# Recognition of a LuxR family regulator by a helical minibinder

An aspartate stood out in this binding site, projecting from a loop beside a helical surface rich in isoleucine, leucine and valine. It belonged to the target, a LuxR family transcriptional regulator from Gordonia, possibly represented here by a single domain.

Target sequence: MTNAIVREHYSSPVLSDREVDVLVRWVADRPMREIARDLFITDATVRTHLVRIRGKYRAAGRPATTKIALLVRAIEDGYTTINEIAASVGRANAPAAQPCDGAVRRPGRLAG

Starting minibinder, 86 residues: MSEEDREYAYQAALIFLRYLRDRSRERRIELVRQLQAAMPEELQDAPELYAMAAAGDGDEDAEDDEEDVRMLIRLFRRLLRRRQQQ

In silico complex, binder last:
């Protein structure tokens, strides 16, 4: 057992592991270049994954053409949470270190 | 209302403002009003949200479906209610 929690698929489309990696970063509003760098792929490949993700949602009768719609779908299907996205967005961070996980209160300065 | 619920709603509001940052200032302020109306007790601390909504300028390529915005607000309300039932 890998100790991973894998209850990600209720009625969601079948997304590959790579597609999930791209989706959760995209809906956390990470720049495409950062997504590509973190996953060791190109910007073009990131775009290709996003096209395929949208296609899978459309085929499932749950189209998601905008980033907002993809955000809604990713949260509905359990790929990410408000707190995970807020932590990523609130830090607005360089990719160097793992930010604090699950912080719920903003103290007004991040790197003080 | 609990402090955790307020913090949750505030985090949702930050995501909301981030994703709608390219709207005109007037539209962003209107959207904050809509979000606050959907979660009035949890977003009592509205001055900071309105200040953030008023910051910066819009972008002309920001043409989102109003239905997508409604979907997002409904999602946030549903998630907040689910937390409050736990």
């Amino acid at each position: 057992m890998t100790n991973a929690i894998v209850r990600e698929h209720y009625s969601s489309p079948v997304l590959s592991d790579r597609e999930v990696d791209v989706l959760v970063r995209w809906v956390a509003d990470r720049p495409m270049r950062e997504i590509a760098r973190d996953l060791f792929i190109t910007d073009a490949t990131v775009r290709t994954h996003l096209v395929r993700i949208r296609g899978k949602y459309r085929a499932a009768g749950r189209p998601a053409t905008t980033k907002i719609a993809l955000l809604v779908r990713a949260i509905e299907d359990g790929y990410t949470t408000i707190n995970e996205i807020a932590a990523s967005v609130g830090r607005a961070n360089a990719p160097a270190a793992q930010p604090c996980d699950g912080a719920v209160r903003r103290p007004g300065r991040l790197a003080g | 209302m609990s402090e955790e619920d307020r913090e949750y709603a505030y985090q949702a509001a930050l995501i909301f403002l981030r994703y709608l940052r390219d709207r005109s200032r007037e539209r962003r302020i209107e959207l904050v009003r809509q979000l606050q109306a959907a979660m009035p007790e949890e977003l009592q601390d509205a001055p900071e949200l309105y200040a953030m909504a008023a910051a910066g300028d819009g972008d002309e390529d920001a043409e989102d479906d109003e239905e997508d915005v409604r979907m997002l607000i409904r999602l946030f309300r549903r998630l907040l209610r689910r937390r409050q039932q736990q």

The binder laid helices 1 and 4 across the nonpolar surface, while its Arg18 and Arg21 formed salt bridges with that aspartate, target Asp29. All structures and outcomes described here came from computational prediction, and none was measured experimentally.

## Round 1: Ile15Arg

Binder Ile15, in helix 1, rested against target Ile82, Ile85 and Ala86. With arginine in its place, the design scored far below the starting design, then the running best. The arginine reached Ile82 and Ala86 but not Ile85, and the binder shifted, losing contacts made by its Tyr8, Gln11 and Ala12. A long, charged side chain probably suited this nonpolar patch poorly.

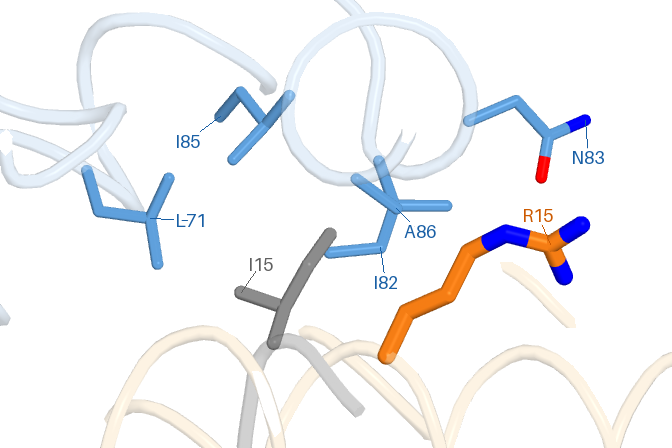
Ile15Arg, with the old side chain in gray, the new one in orange, and target residues including Ile82, Ile85 and Ala86 in blue. Each close-up shows one of several predicted models, with close polar atoms joined by dashes; the text counts only contacts that most of the models share.

## Round 2: Leu79Tyr

Tyrosine replaced binder Leu79, a helix 4 residue that touched target Ile82. The variant scored far below the running best. The new ring found no stable partner, and binder Tyr19 lost its hydrogen bond to the backbone of target Asp29. Tyrosine may have been too bulky for the leucine's space.

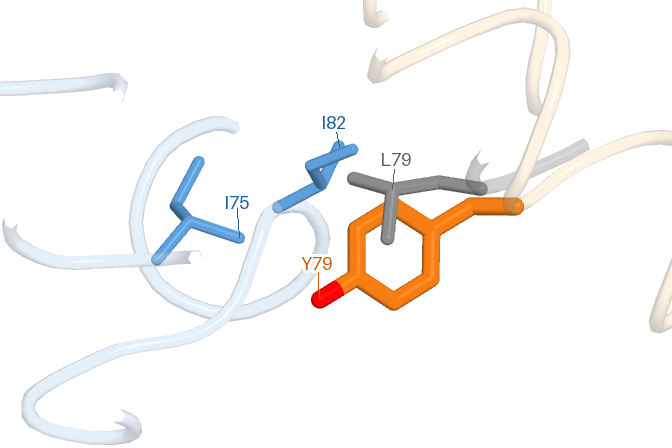
Leu79Tyr beside target Ile75 and Ile82.

## Round 3: Arg21Leu and Leu75Ile

Binder Arg21, the loop residue paired with target Asp29, became leucine, while binder Leu75, lying against target Val72 and Ile75 from helix 4, became isoleucine. Together they scored far below the running best, and the binder could not be placed reliably. The missing charge, the altered branching or both could have been responsible.

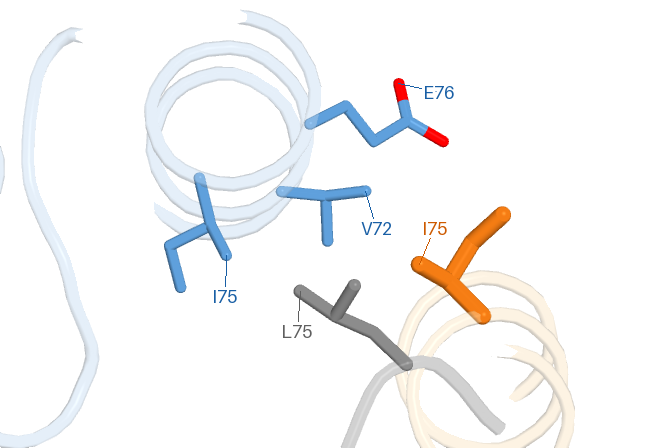
Binder Leu75Ile with target Val72, Ile75 and Glu76.

## Round 4: Ala12Asp and Asp68Gln

In helix 1, binder Ala12, which touched target Ile82, became aspartate. In helix 4, glutamine replaced binder Asp68, which hydrogen-bonded to target Thr66 and leaned on target Ile68. This pair scored far below the running best and yielded no dependable binding arrangement. A carboxylate beside Ile82 was a plausible liability, but its effect could not be separated from that of the glutamine.

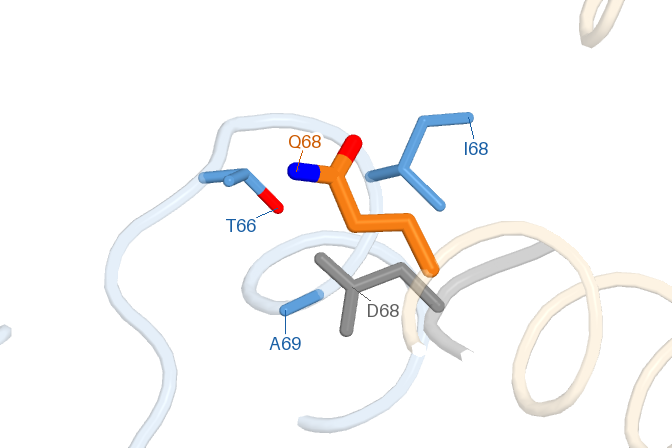
Asp68Gln near target Thr66, Ile68 and Ala69.

## Round 5: Leu75Phe

Binder Leu75, seated on target Val72 and Ile75, was enlarged to phenylalanine. The result scored far below the running best. The ring kept both partners and added target Glu76, but the binder moved and its Tyr19 lost the backbone hydrogen bond to target Asp29. Accommodating the ring apparently disturbed the fit elsewhere.

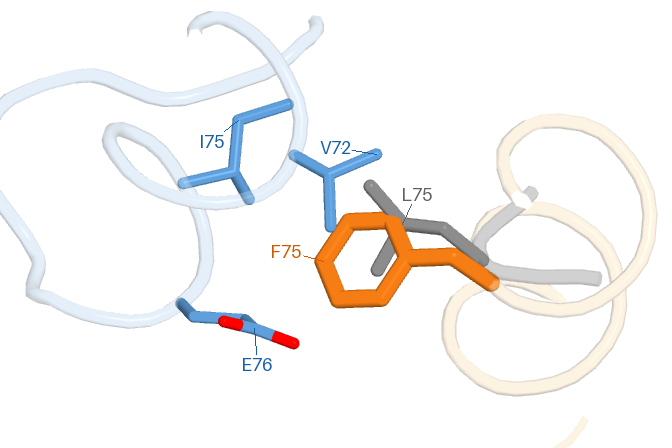
Leu75Phe with target Val72, Ile75 and Glu76, the old binder superimposed on the new pose.

## Round 6: Arg83His

Histidine replaced binder Arg83, which lay late in helix 4 and had no lasting contact with the target. The design scored about level with the running best and was not adopted. Histidine also stayed clear of the target, suggesting that this position contributed little to recognition.

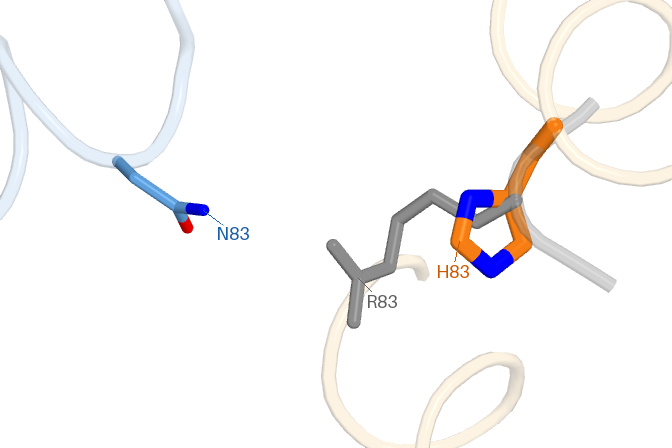
Binder Arg83His and target Asn83.

## Round 7: Leu20Trp and Leu79Tyr

Two binder leucines became aromatic: Leu20 of helix 1, which touched target Ile68, and Leu79, which touched target Ile82. The combination scored below the running best. Tryptophan still met Ile68, whereas tyrosine again lacked a partner. The binder shifted, bringing its Phe16 onto Ile68 and taking its Leu72 off. The drop was smaller than with Leu79Tyr alone, so tryptophan may have partly compensated.

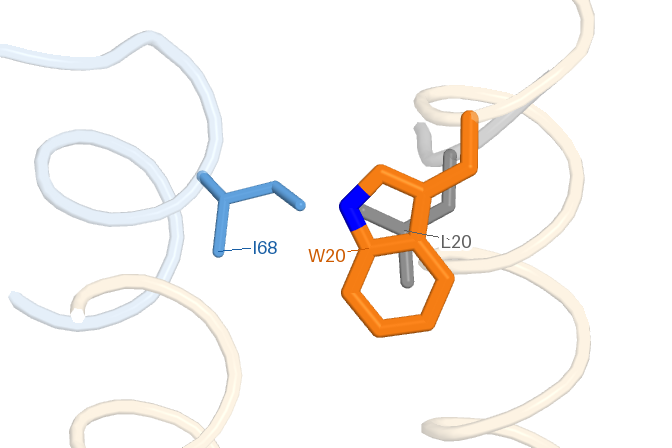
Leu20Trp beside target Ile68.

## Round 8: Asp68Val

Valine took the place of binder Asp68, the hydrogen-bonding partner of target Thr66 and neighbor of target Ile68. This single change scored far below the running best, leaving the binder's placement uncertain. A valine side chain cannot accept a hydrogen bond, so losing the link to Thr66 was a likely cause.

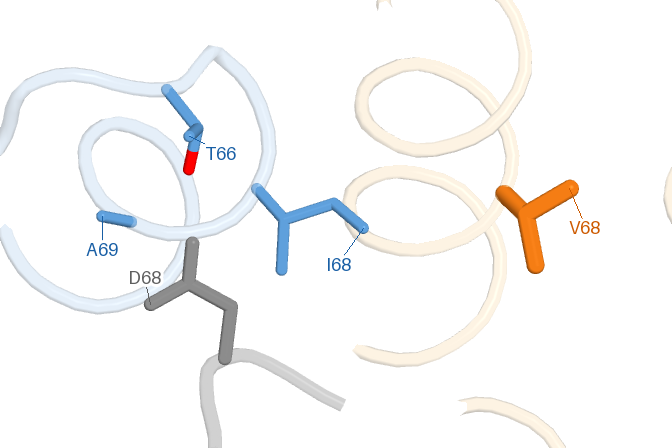
Asp68Val, superimposed on the earlier design's pose, with target Thr66, Ile68 and Ala69.

## Round 9: Glu3Val and Tyr19Asp

Both changes lay in binder helix 1. Glu3 had no regular target partner, whereas Tyr19 hydrogen-bonded to the backbone of target Val27 and Asp29 and nestled among Asp29, Lys67, Ile68 and Leu71. The variant probably scored below the running best, though the comparison was uncertain. Binder Val3 made no stable contact, and Asp19 retained only target Lys67 and Ile68. It also brought a negative charge close to target Asp29, where repulsion would be expected.

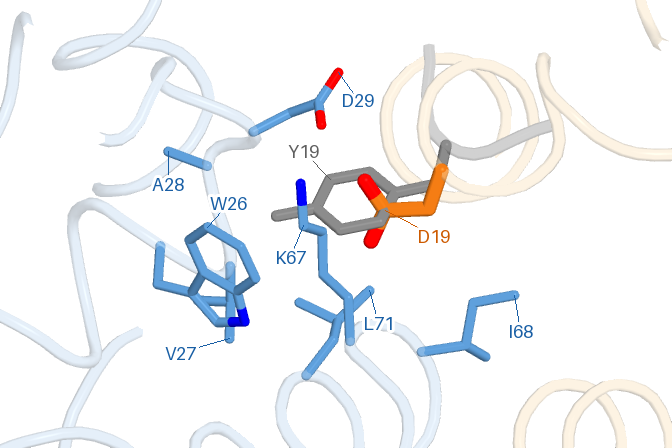
Tyr19Asp among target Val27, Asp29, Lys67, Ile68 and Leu71.

## Round 10: Tyr8Met and Gln44Arg

Binder Tyr8, in helix 1 against target Ile82 and Asn83, became methionine, and binder Gln44, a loop residue outside the interface, became arginine. The design scored below the running best. Methionine only grazed Ile82, and arginine found no partner. Reduced packing at position 8 seemed the likelier cause, although neither change was tested alone.

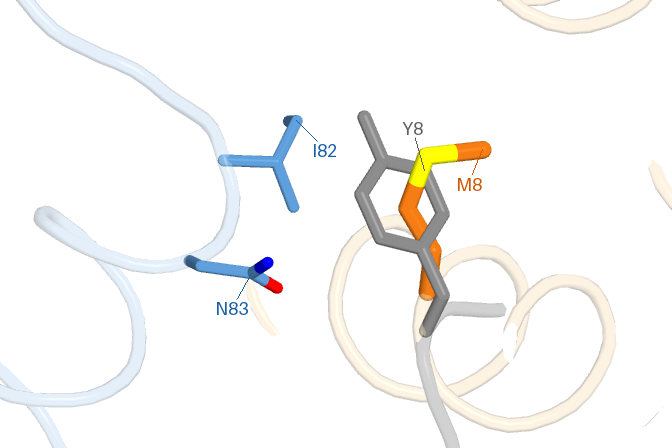
Tyr8Met beside target Ile82 and Asn83.

## Round 11: Tyr19Phe and Ala62Gly

Phenylalanine replaced binder Tyr19, removing the hydroxyl from a residue that hydrogen-bonded to the backbone of target Val27 and Asp29. Binder Ala62, in a loop without target contacts, became glycine. The pair scored above the running best, and both changes were carried forward.

The phenyl ring lay against target Val27, Asp29, Lys67 and Leu71, while Gly62 remained outside the interface. The tyrosine's hydrogen bonds thus appeared dispensable, perhaps because they did little to repay the cost of taking a hydroxyl out of water. Added flexibility in the glycine loop might also have helped, so neither change could claim the gain alone.

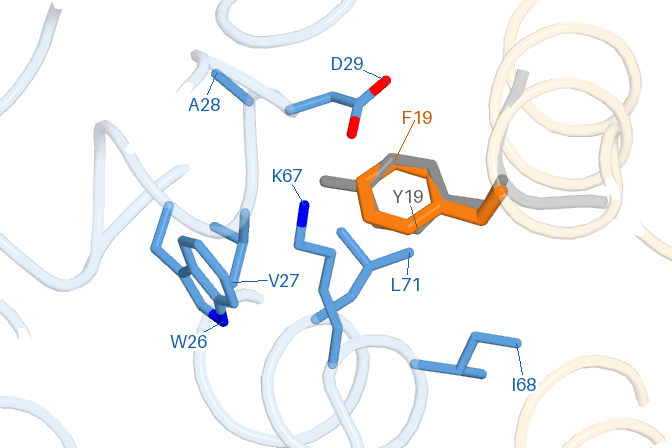
Tyr19Phe among target Val27, Asp29, Lys67, Ile68 and Leu71.

## Round 12: Arg21Tyr and Asp68Val

Binder Arg21, paired with target Asp29, became tyrosine, and binder Asp68, bonded to target Thr66, became valine. This variant scored far below the new running best. Tyrosine made no lasting contact, and valine touched only target Ile68. A salt bridge that the running best made between binder Arg78 and target Glu76 also disappeared. Valine had been damaging alone, so the tyrosine's share remained unclear.

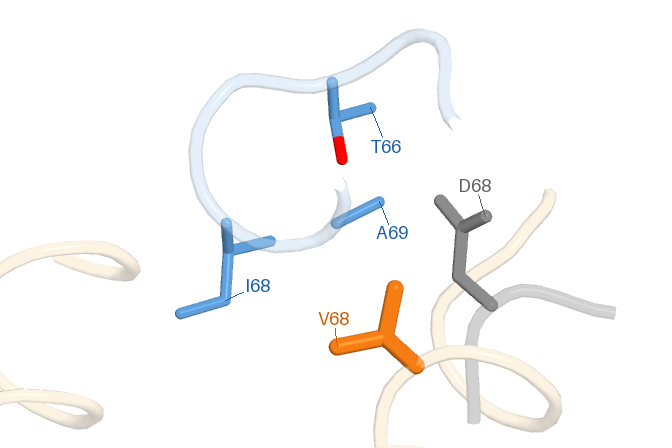
Asp68Val near target Thr66, Ile68 and Ala69.

## Round 13: Arg21Gly and Asp68Gln

The same binder residues, partners of target Asp29 and Thr66, became glycine and glutamine respectively. The design scored below the running best. Glutamine preserved the hydrogen bond to Thr66 and the contact with target Ile68, but glycine gave up the salt bridge. Keeping the hydrogen bond may have softened the loss relative to round 12, although glutamine had not secured a reliable pose alongside Ala12Asp.

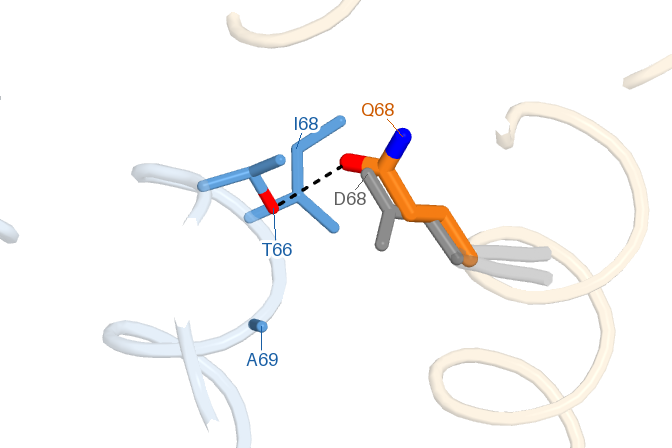
Asp68Gln with target Thr66, Ile68 and Ala69.

## Round 14: Phe16Leu and Arg78Met

In the running best, binder Phe16 of helix 1 touched target Leu71 and Ile82, and binder Arg78 of helix 4 paired with target Glu76. With leucine and methionine at these positions, the design scored far below the running best. Leucine merely brushed Ile82, and methionine lay against target Ile75 and Glu76 with no charge to offer. Binder Glu67 gained hydrogen bonds to target Thr65, but binder Arg18 lost its salt bridge to target Asp29. Thinner packing and lost charge pairs may both have contributed.

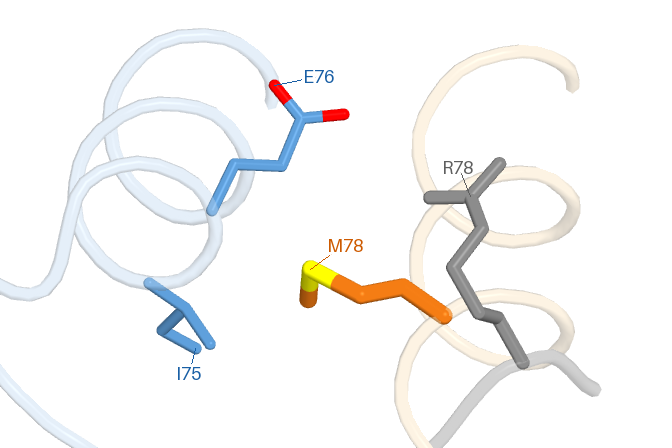
Arg78Met beside target Ile75 and Glu76.

## Round 15: Asp68Phe

Binder Asp68, in contact with target Thr66 and Ile68, was changed to phenylalanine. The variant scored far below the running best. The ring touched target Ile68 and Ala69 but left Thr66 without the hydrogen bond. As with valine, nonpolar surface seemed a poor substitute for that polar link.

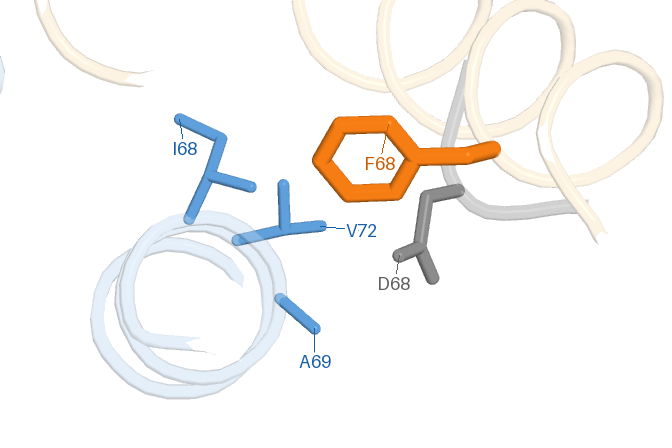
Asp68Phe with target Ile68, Ala69 and Val72, the old binder superimposed on the new pose.

## Round 16: Ala12Met

Binder Ala12, whose methyl group met target Ile82, was lengthened to methionine. The design scored above the running best and replaced it. Methionine touched the same isoleucine, while binder Phe16 ceased to do so. No new partner explained the gain, but a longer, flexible, nonpolar side chain may have covered Ile82 more fully.

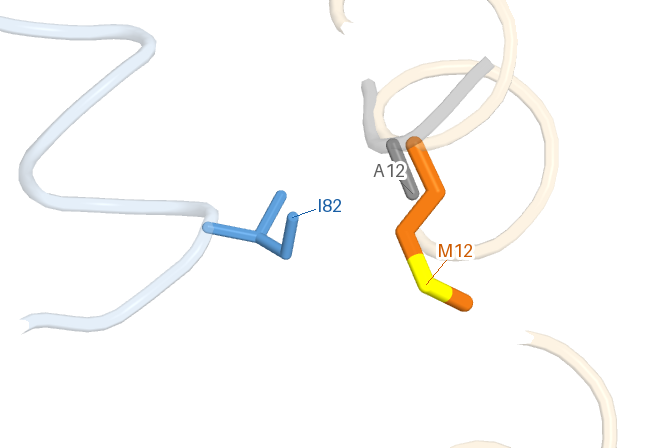
Ala12Met beside target Ile82.

## Round 17: Arg78Gln

Glutamine replaced binder Arg78, the salt-bridge partner of target Glu76. This change scored below the running best, and glutamine held no stable target contact. Gains elsewhere, including a hydrogen bond from binder Arg18 to target Asn93, came with losses such as the contact of binder Phe16 with target Leu71. In agreement with round 14, the result suggested that a positive charge opposite Glu76 was useful.

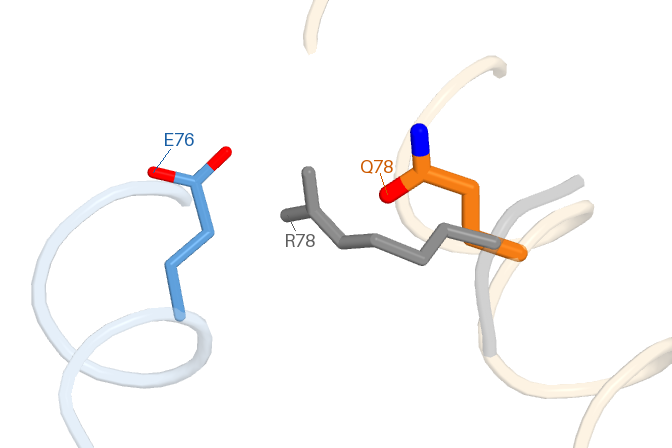
Arg78Gln and target Glu76.

## The design with Ala12Met, Tyr19Phe and Ala62Gly

The best design overall was that of round 16, which combined Ala12Met with Tyr19Phe and Ala62Gly. It scored far above the starting design, and its interface was predicted with confidence.

Final sequence: MSEEDREYAYQMALIFLRFLRDRSRERRIELVRQLQAAMPEELQDAPELYAMAAAGDGDEDGEDDEEDVRMLIRLFRRLLRRRQQQ

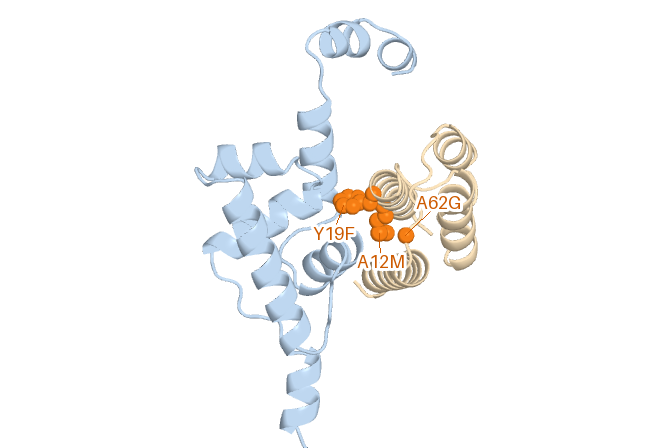
The final complex, with the target in pale blue, the binder in pale orange and the side chains that differ from the start as orange spheres.

## What the target asked of a binder

The predictions favored a nonpolar center of closely fitted side chains. On binder helix 1, this meant methionine at 12 against target Ile82 and isoleucine at 15 against target Ile85 and Ala86. Paired changes gave less direct support to tyrosine at 8 and phenylalanine at 16 and 19. On helix 4, leucines at 75 and 79 suited the surface around target Val72 and Ile75.

Around that center, the predictions favored specific polar partners: binder Asp68 for target Thr66, binder Arg78 for target Glu76 and, less certainly, binder Arg18 and Arg21 for target Asp29. They disfavored arginine at binder position 15, the aromatic rings tried at 75 and 79, nonpolar residues at 68 and neutral ones at 78. On the weaker evidence of paired changes, they also argued against aspartate at 12 or 19, where it would face target Ile82 or the like charge of Asp29.